Tuning a minibinder against a Haliotis UvrC-like protein

The target was the uvrABC system protein C-like from Haliotis (abalone), possibly a single domain of it, and the binder was a helical miniprotein of 71 residues. All structures and binding effects described here are computed estimates that only experiment could confirm.

Target sequence: MGKTSCPINILLGSIMLLEKSLPWTSRPPPGVPGIYAIKKGKKVIYVGRSKNIRKRLTQHFSGKSQPVDKFLRGKTKRYKNQHIKLAWLKDKKQRCNEHCYIKGVKQLQKKHPVYNMKPGSSC

Starting binder: QLSVDELFEKFQREMPEVSRSAVEKVKRRYKRLVRAGKVTPAELRQVLDSVMSVSQFPRRRAIAILYLYAQ

The predicted pose of the binder on its target:
């Protein structure tokens, strides 16, 4: 039995990703670094990180490069209005902390986010 | 200077909506970590204080995070 290397405050921050439910069209101001979650209903299906969350979220909804992008592209605007929600938080150390936020989300919702195919980044 | 038992009794008092059985399960896990020297009592106090300070979220999530921290 061990103790995780993830700081308690980062794991507590993952609660925010589960509790916030913003419309799929919501965006932070340009240049905000951090962690974001794409949700189907109350379940987080993807956790990502970016130096510019606004730009990355826009790419997810307009692109086809990742499995989550293809899923979102295959849905109507009406479906997304009804079922697709967002959450995000500012974190300048998003690359280093991404893996911890993913662990927190998995623990809190009792399921790995379905579109996260790789462990999150760490330092 | 509070013992592990006293720290978790304080935690239970601050979170009456969390079942005593859930608190006892996580307490047993932290007792093992403290005995093994992987968590100090001072660190445990700080961890529990941090969890108790998050007043804007459902408190059932506190137990889940405490389990994850002890992984």
């Amino acid at each position: 039995m061990g103790k995780t290397s993830c700081p308690i405050n980062i794991l507590l921050g993952s609660i925010m990703l589960l509790e916030k439910s913003l419309p799929w069209t919501s965006r932070p101001p340009p240049g905000v670094p951090g962690i974001y979650a794409i949700k189907k209903g109350k379940k987080v299906i993807y956790v990502g990180r970016s130096k510019n969350i606004r730009k990355r979220l826009t790419q997810h909804f307009s692109g086809k490069s990742q499995p989550v992008d293809k899923f979102l592209r295959g849905k109507t605007k009406r479906y997304k209005n009804q079922h697709i929600k967002l959450a995000w938080l500012k974190d300048k150390k998003q690359r280093c902390n991404e893996h911890c936020y993913i662990k927190g989300v998995k623990q809190l919702q009792k399921k790995h986010p379905v579109y996260n195919m790789k462990p999150g980044s760490s330092c | 200077q509070l013992s592990v038992d006293e720290l978790f009794e304080k935690f239970q008092r601050e979170m009456p909506e969390v079942s005593r059985s859930a608190v006892e399960k996580v307490k047993r896990r932290y007792k093992r970590l403290v005995r093994a020297g992987k968590v100090t009592p001072a660190e445990l106090r700080q961890v529990l204080d941090s969890v108790m300070s998050v007043s804007q979220f459902p408190r059932r999530r506190a137990i889940a995070i405490l389990y994850l921290y002890a992984q």

The site comprised two helical stretches of the target and its N-terminal loop. One stretch presented nonpolar Ile8, Leu11, Leu12, Ile15, Met16 and Leu18 beside acidic Glu19, and the other presented Lys103, Gly104, Gln107 and Leu108. The starting binder, which served as the first lead, met these mainly with helices 3 and 4 and the loop between them. Each step mutated the current lead and was judged against it.

Step 1. Swapping in Lys38→Gly + Leu68→Glu + Gln71→Thr gave a far weaker predicted binder, with no reliable pose. The binder's loop residue Lys38 had hydrogen-bonded to the backbone of target Met1, while Gln71 only grazed the N-terminal loop. Leu68, in helix 4, had packed against target Leu11, Lys103 and Gln107. A carboxylate would be costly to bury beside Leu11, although no mutation was tested separately.

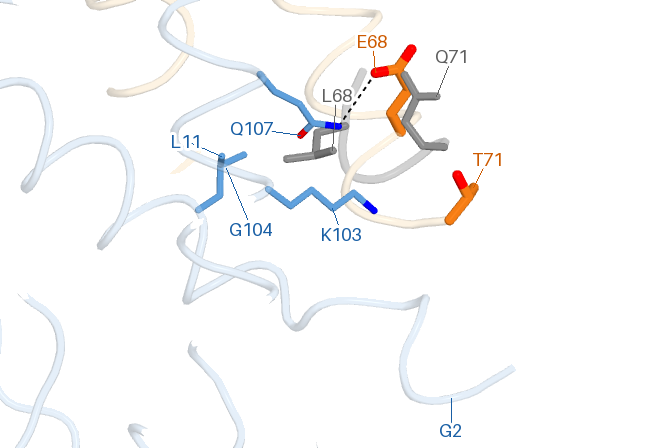
Leu68→Glu and Gln71→Thr near target Leu11, Lys103 and Gln107, with old side chains gray, new ones orange and target residues blue. Here and below, any dashes link polar atoms that lie close in one sampled model; the text goes by what most predictions agree on, which may be fewer bonds.

Step 2. The Gln12→Leu + Glu17→Asp + Ser50→Ala variant was predicted to bind much more loosely than the current lead. Binder positions 12 and 17 had no steady target contact before or after, and position 50, in helix 3, went from brushing target Ile8 and Leu12 to brushing only Leu12. Elsewhere, binder Arg29 and Arg32 left target Met1, and Val51 left Ile8. The mutated residues' own contacts did not explain so large a loss.

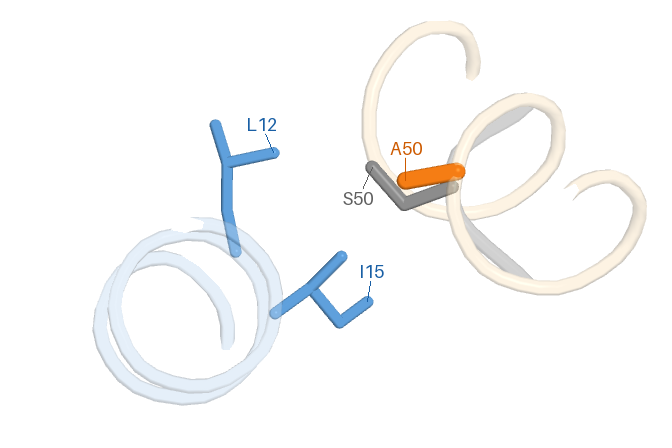
Ser50→Ala near target Leu12 and Ile15, with the old binder laid onto the new pose.

Step 3. Following Lys38→Gly + Ala70→Tyr, predicted binding was sharply reduced, and the binder could not be placed with confidence. Ala70, in helix 4, had lightly touched target Met1, Gly2 and Lys3, where a bulky ring may not have fitted. Lys38→Gly, shared with step 1, was also suspect, since glycine removes a long side chain and loosens a loop.

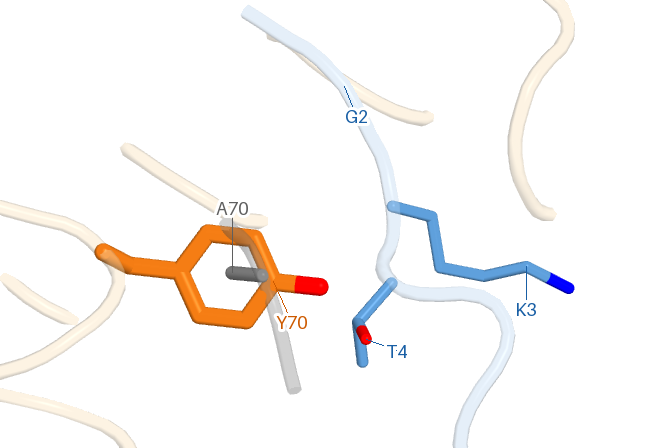
Ala70→Tyr beside target Gly2, Lys3 and Thr4, with the variant laid onto the earlier pose.

Step 4. For Glu43→Met + Ile65→Val, the computed result was weaker binding. Methionine could not replace the salt bridge from Glu43, in helix 3, to target Lys3. Ile65, in helix 4, had packed against target Leu11, Leu12, Ile15 and Leu108, whereas the shorter valine reached only Leu12 and Ile15. Binder Arg29, Arg32 and Val39 also lost their packing on the N-terminal loop. Either mutation could have been responsible.

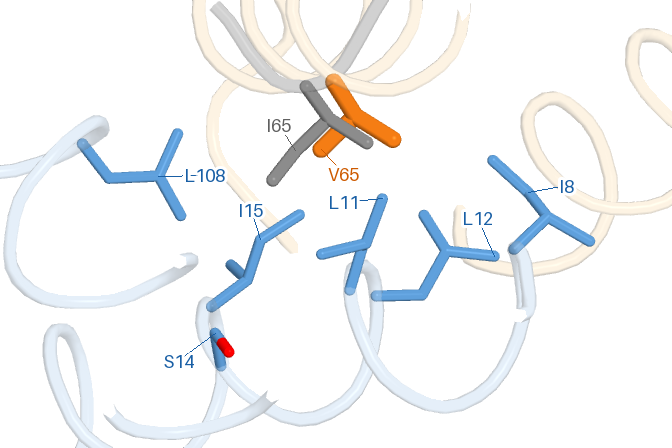
Ile65→Val among target Leu11, Leu12, Ile15 and Leu108.

Step 5. In the modelled complex, Val39→Ile + Ser55→Lys + Arg60→Glu enhanced affinity, and this variant became the current lead. The binder's loop residue 39 gave up its packing on target Lys3, and positions 55 and 60 had no steady target contact in either form. Binder Gln71 gained a backbone hydrogen bond with target Thr4. The benefit was perhaps indirect, and no single mutation could be credited.

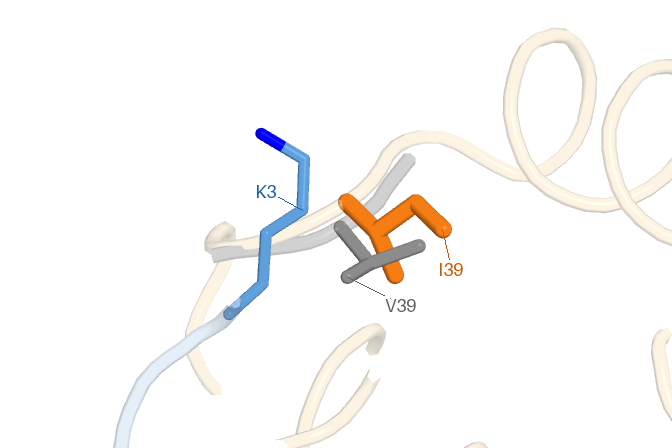
Val39→Ile near target Lys3.

Step 6. With Glu9→Arg + Arg61→Leu + Tyr69→Glu swapped in, the binder was predicted to be far weaker and had no dependable pose. Binder Glu9 had made no steady contact. In helix 4, Arg61 had formed a salt bridge with target Glu19, packed on Ile15 and Leu108, and hydrogen-bonded to the Leu108 backbone. Tyr69 had covered target Ile8 and Leu11 and contacted Lys3 and Thr4. Leucine cannot pair with an acid, and glutamate suits a nonpolar patch poorly, but their effects were not separated.

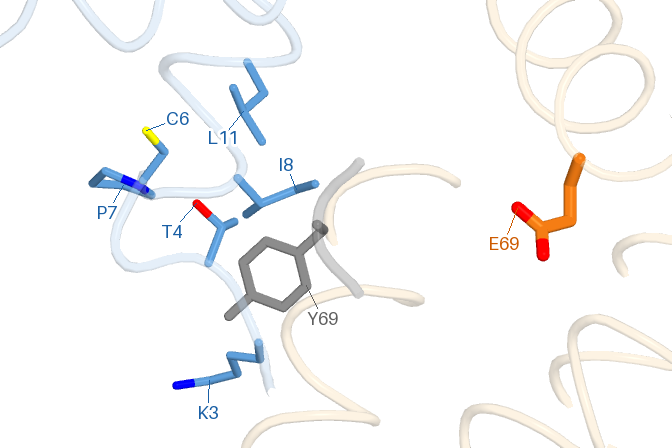
Tyr69→Glu near target Lys3, Thr4, Ile8 and Leu11, with the variant laid onto the earlier pose.

Step 7. Arg61→Ser alone left predicted binding on par with the current lead, which was retained. Serine still packed on target Ile15 but lost the Glu19 salt bridge and the interactions with Leu108. Exposed ion pairs often yield little net energy, because both charges are already well hydrated. The loss of this bridge was therefore unlikely to explain step 6 by itself.

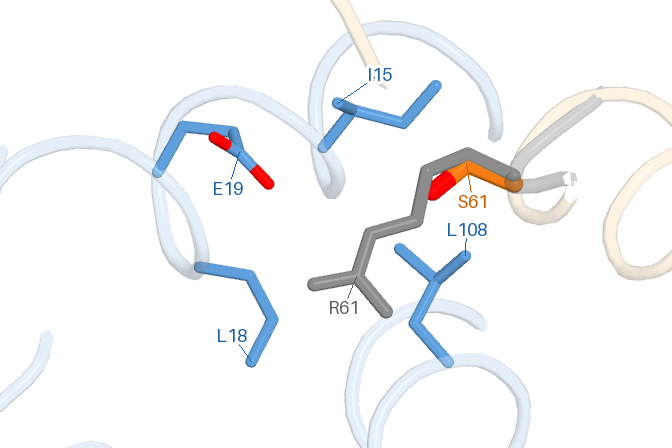
Arg61→Ser facing target Ile15, Glu19 and Leu108.

Step 8. Following Arg29→Lys + Glu60→Ile + Ala64→Val, predicted binding fell steeply, and no trustworthy pose emerged. Arg29, in helix 2, had packed on target Met1, and binder Glu60 had no steady contact. Ala64, in helix 4, lay close enough to target Gln107 for a backbone hydrogen bond. Branched valine may have crowded that approach, though the other mutations could have contributed.

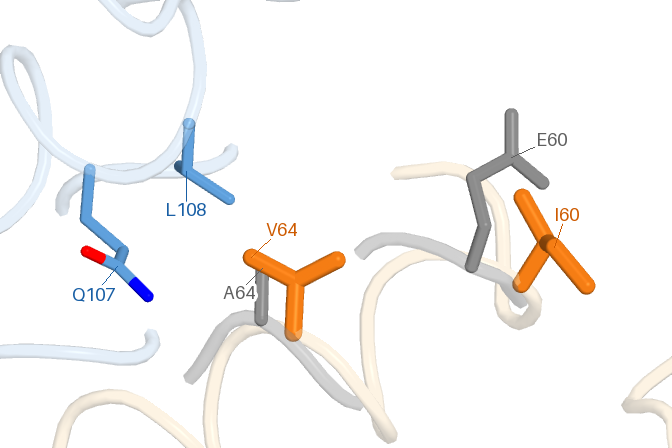
Ala64→Val and Glu60→Ile near target Gln107 and Leu108, with the variant laid onto the earlier pose.

Step 9. The computation for Glu43→Ser gave weaker binding. Short, neutral serine lost both the packing and the salt bridge with target Lys3. Binder Leu33 also left target Gly2, and Tyr69 lost its backbone hydrogen bond with Thr4. In agreement with step 4, this isolated mutation suggested that the glutamate helped hold the target's N-terminal loop in this lead.

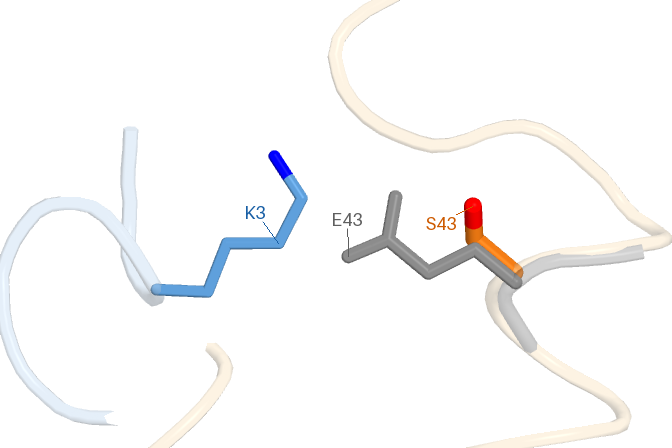
Glu43→Ser near target Lys3.

Step 10. For the complex, Phe57→Tyr + Pro58→Arg + Gln71→Met was predicted to be roughly affinity-neutral and was not adopted. In the binder's loop before helix 4, Phe57 had packed on target Ile15, Met16 and Glu19, but tyrosine only grazed Glu19. Arg58 kept proline's packing on Glu19, reached Ile15 and added a salt bridge with Glu19. Met71 lost the backbone hydrogen bonds to target Lys3 and Thr4, and binder Val51 slipped off Ile8 and Leu12. Gains and losses may have cancelled.

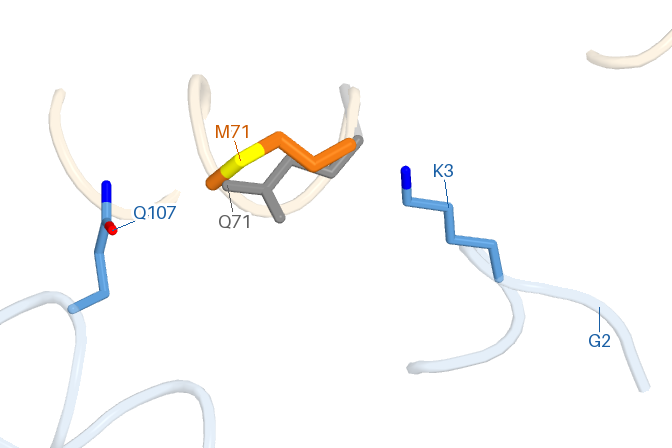
Gln71→Met near target Gly2, Lys3 and Gln107.

Step 11. Swapping in Val54→Lys + Tyr69→His produced a stronger predicted binder, which became the current lead. The loop residue Lys54 only brushed target Leu12, where valine had packed. His69 kept a ring against target Ile8 and Leu11 but released Lys3 and Thr4. Binder Phe57 moved from target Glu19 to Leu12, and Arg61 gained Leu18. The Glu43 salt bridge disappeared, so it was not needed in every background. A better seating on the nonpolar helix may have outweighed the lost loop contacts.

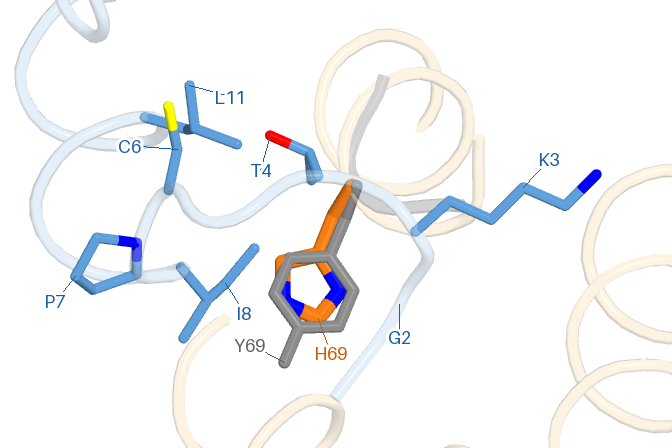
Tyr69→His beside target Lys3, Thr4, Ile8 and Leu11.

Step 12. The Ile39→Ala + Pro58→Ala variant was expected to bind far more loosely, and its pose was unresolved. Binder Ile39 had by now come to pack on target Met1, and Pro58 rested on Glu19. Both mutations trimmed loop side chains, and one removed proline's backbone restraint. Since a variant carrying Arg58 had held level in step 10, proline itself seemed replaceable, which cast some suspicion on Ala39.

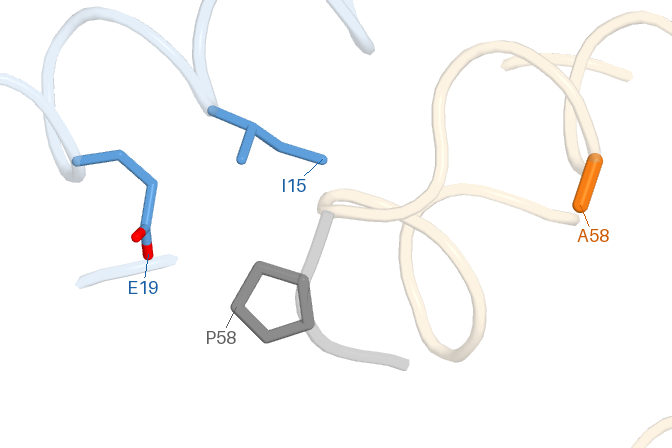
Pro58→Ala near target Ile15 and Glu19, with the variant laid onto the earlier pose.

Step 13. Following Ala62→Leu, predicted binding was enhanced, and the variant took over as the current lead. This helix 4 residue had just touched target Ile15, and leucine lightly touched Leu12 as well, while binder Phe57 lost its packing on Leu12. The larger nonpolar side chain may have filled space at the edge of the patch or steadied the binder, but such faint contacts did not fully explain the gain.

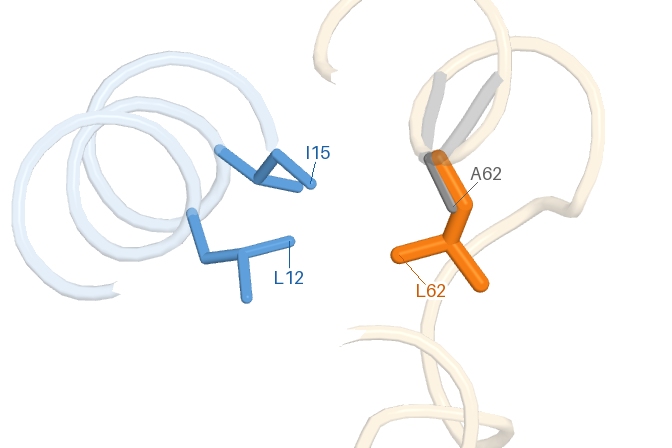
Ala62→Leu near target Leu12 and Ile15.

Step 14. Computed for Val47→Ile + Val51→Leu + Ile65→Met, binding was much weaker. In helix 3, residue 47 still packed on target Ile8, and residue 51 on Ile8 and Leu12. Met65 kept isoleucine's partners and extended to target Gly104 and Gln107. However, binder Ala64 lost its hydrogen bond to Gln107, and Arg61 left Leu18. Together, the longer side chains probably overfilled a snug interface, showing that extra contacts need not mean a better fit.

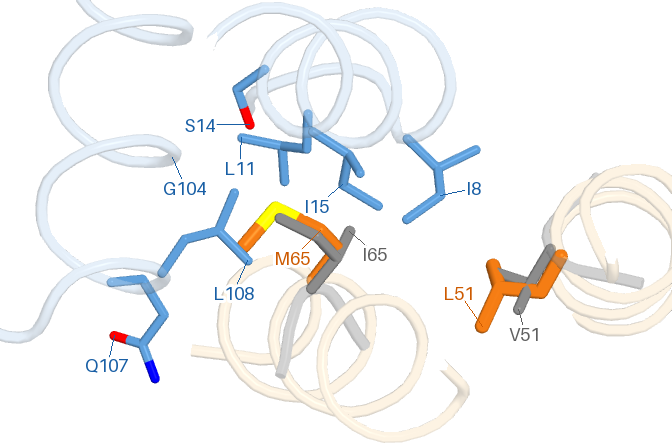
Ile65→Met and Val51→Leu among target Ile8, Leu11, Ile15, Gln107 and Leu108.

Step 15. In the modelled complex, Gly37→Met + Ile39→Thr + Arg61→Leu greatly reduced affinity and left no credible pose. Binder Gly37 had made no steady contact and Ile39 only grazed target Met1, so these mutations may have disturbed the binder's own loop. Arg61 had packed on target Ile15, Leu18 and Leu108 and paired with Glu19. Because serine had been tolerated there, any harm from leucine more likely reflected its shape or nonpolar character than the missing charge.

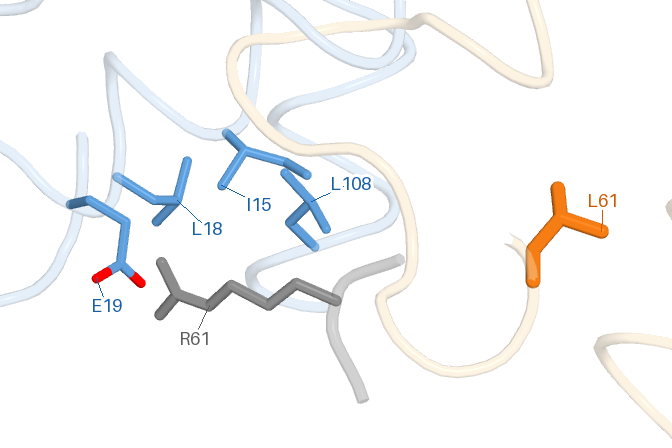
Arg61→Leu facing target Ile15, Leu18, Glu19 and Leu108, with the variant laid onto the earlier pose.

Step 16. Swapping in Phe57→Leu gave a binder predicted to match the current lead, which stayed in place. Leucine kept the packing on target Ile15 but no longer reached Met16. The aromatic ring and the Met16 contact thus appeared dispensable at this loop position.

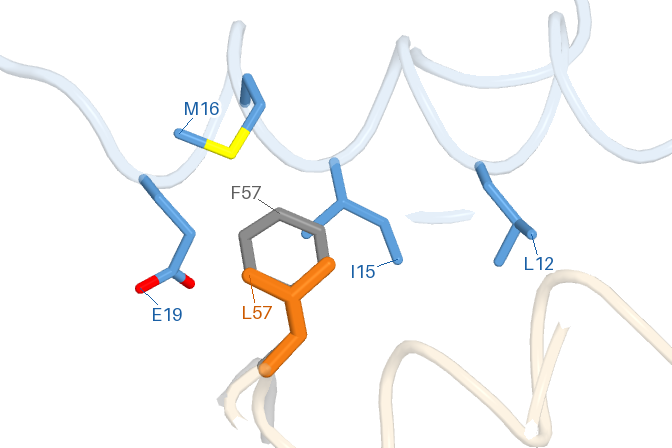
Phe57→Leu near target Ile15 and Met16.

Step 17. The Ala64→Ser variant was likewise predicted to be on par with the current lead and was not carried forward. Serine preserved the backbone hydrogen bond to target Gln107 and added a side-chain bond to it. The new bond probably only repaid the cost of taking the hydroxyl out of water.

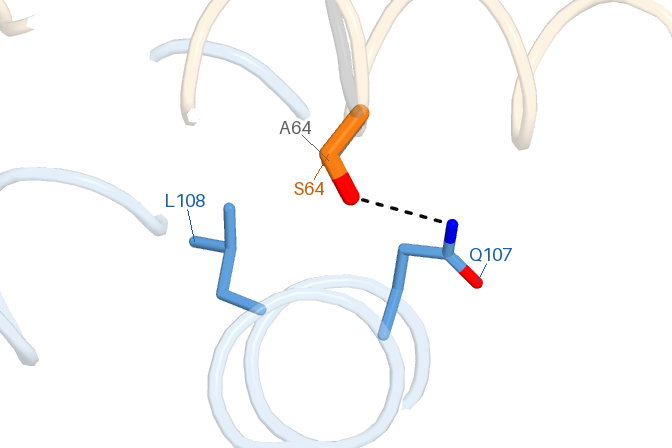
Ala64→Ser near target Gln107 and Leu108.

The best design was the lead from step 13, carrying Val39→Ile + Val54→Lys + Ser55→Lys + Arg60→Glu + Ala62→Leu + Tyr69→His. It had a confidently modelled interface and was predicted to bind far better than the starting binder.

Final binder: QLSVDELFEKFQREMPEVSRSAVEKVKRRYKRLVRAGKITPAELRQVLDSVMSKKQFPRERLIAILYLHAQ

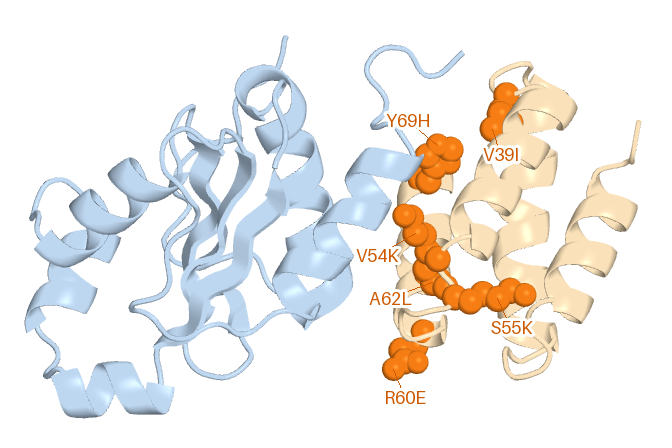
The final complex, with the target pale blue, the binder pale orange and side chains that differ from the start shown as orange spheres.

For this target, the predictions favored closely fitted nonpolar packing on Ile8, Leu11, Leu12, Ile15 and Leu108. Binder Val47 and Val51 covered the Ile8 end, Ile65 sat at the center, and Leu68 joined target Leu11 to Lys103 and Gln107. Leucine was preferred to alanine at binder position 62, and a histidine ring sufficed at 69. Position 64 suited a small residue, alanine or serine, with its backbone bonded to target Gln107. The rim was more forgiving: phenylalanine or leucine served at 57, and arginine or serine at 61, while Pro58 rested on target Glu19. The final interface did not depend on steady contacts with the target's N-terminal loop, although replacing Glu43 had weakened predicted binding earlier.

The predictions argued against resizing the core residues at 47, 51 and 65, placing acids at 68 or 69, adding bulk at 64 or 70, using leucine at 61, and disturbing the loop at 37 to 39. These cautions all came from combined mutations, so they marked risks without establishing individual causes.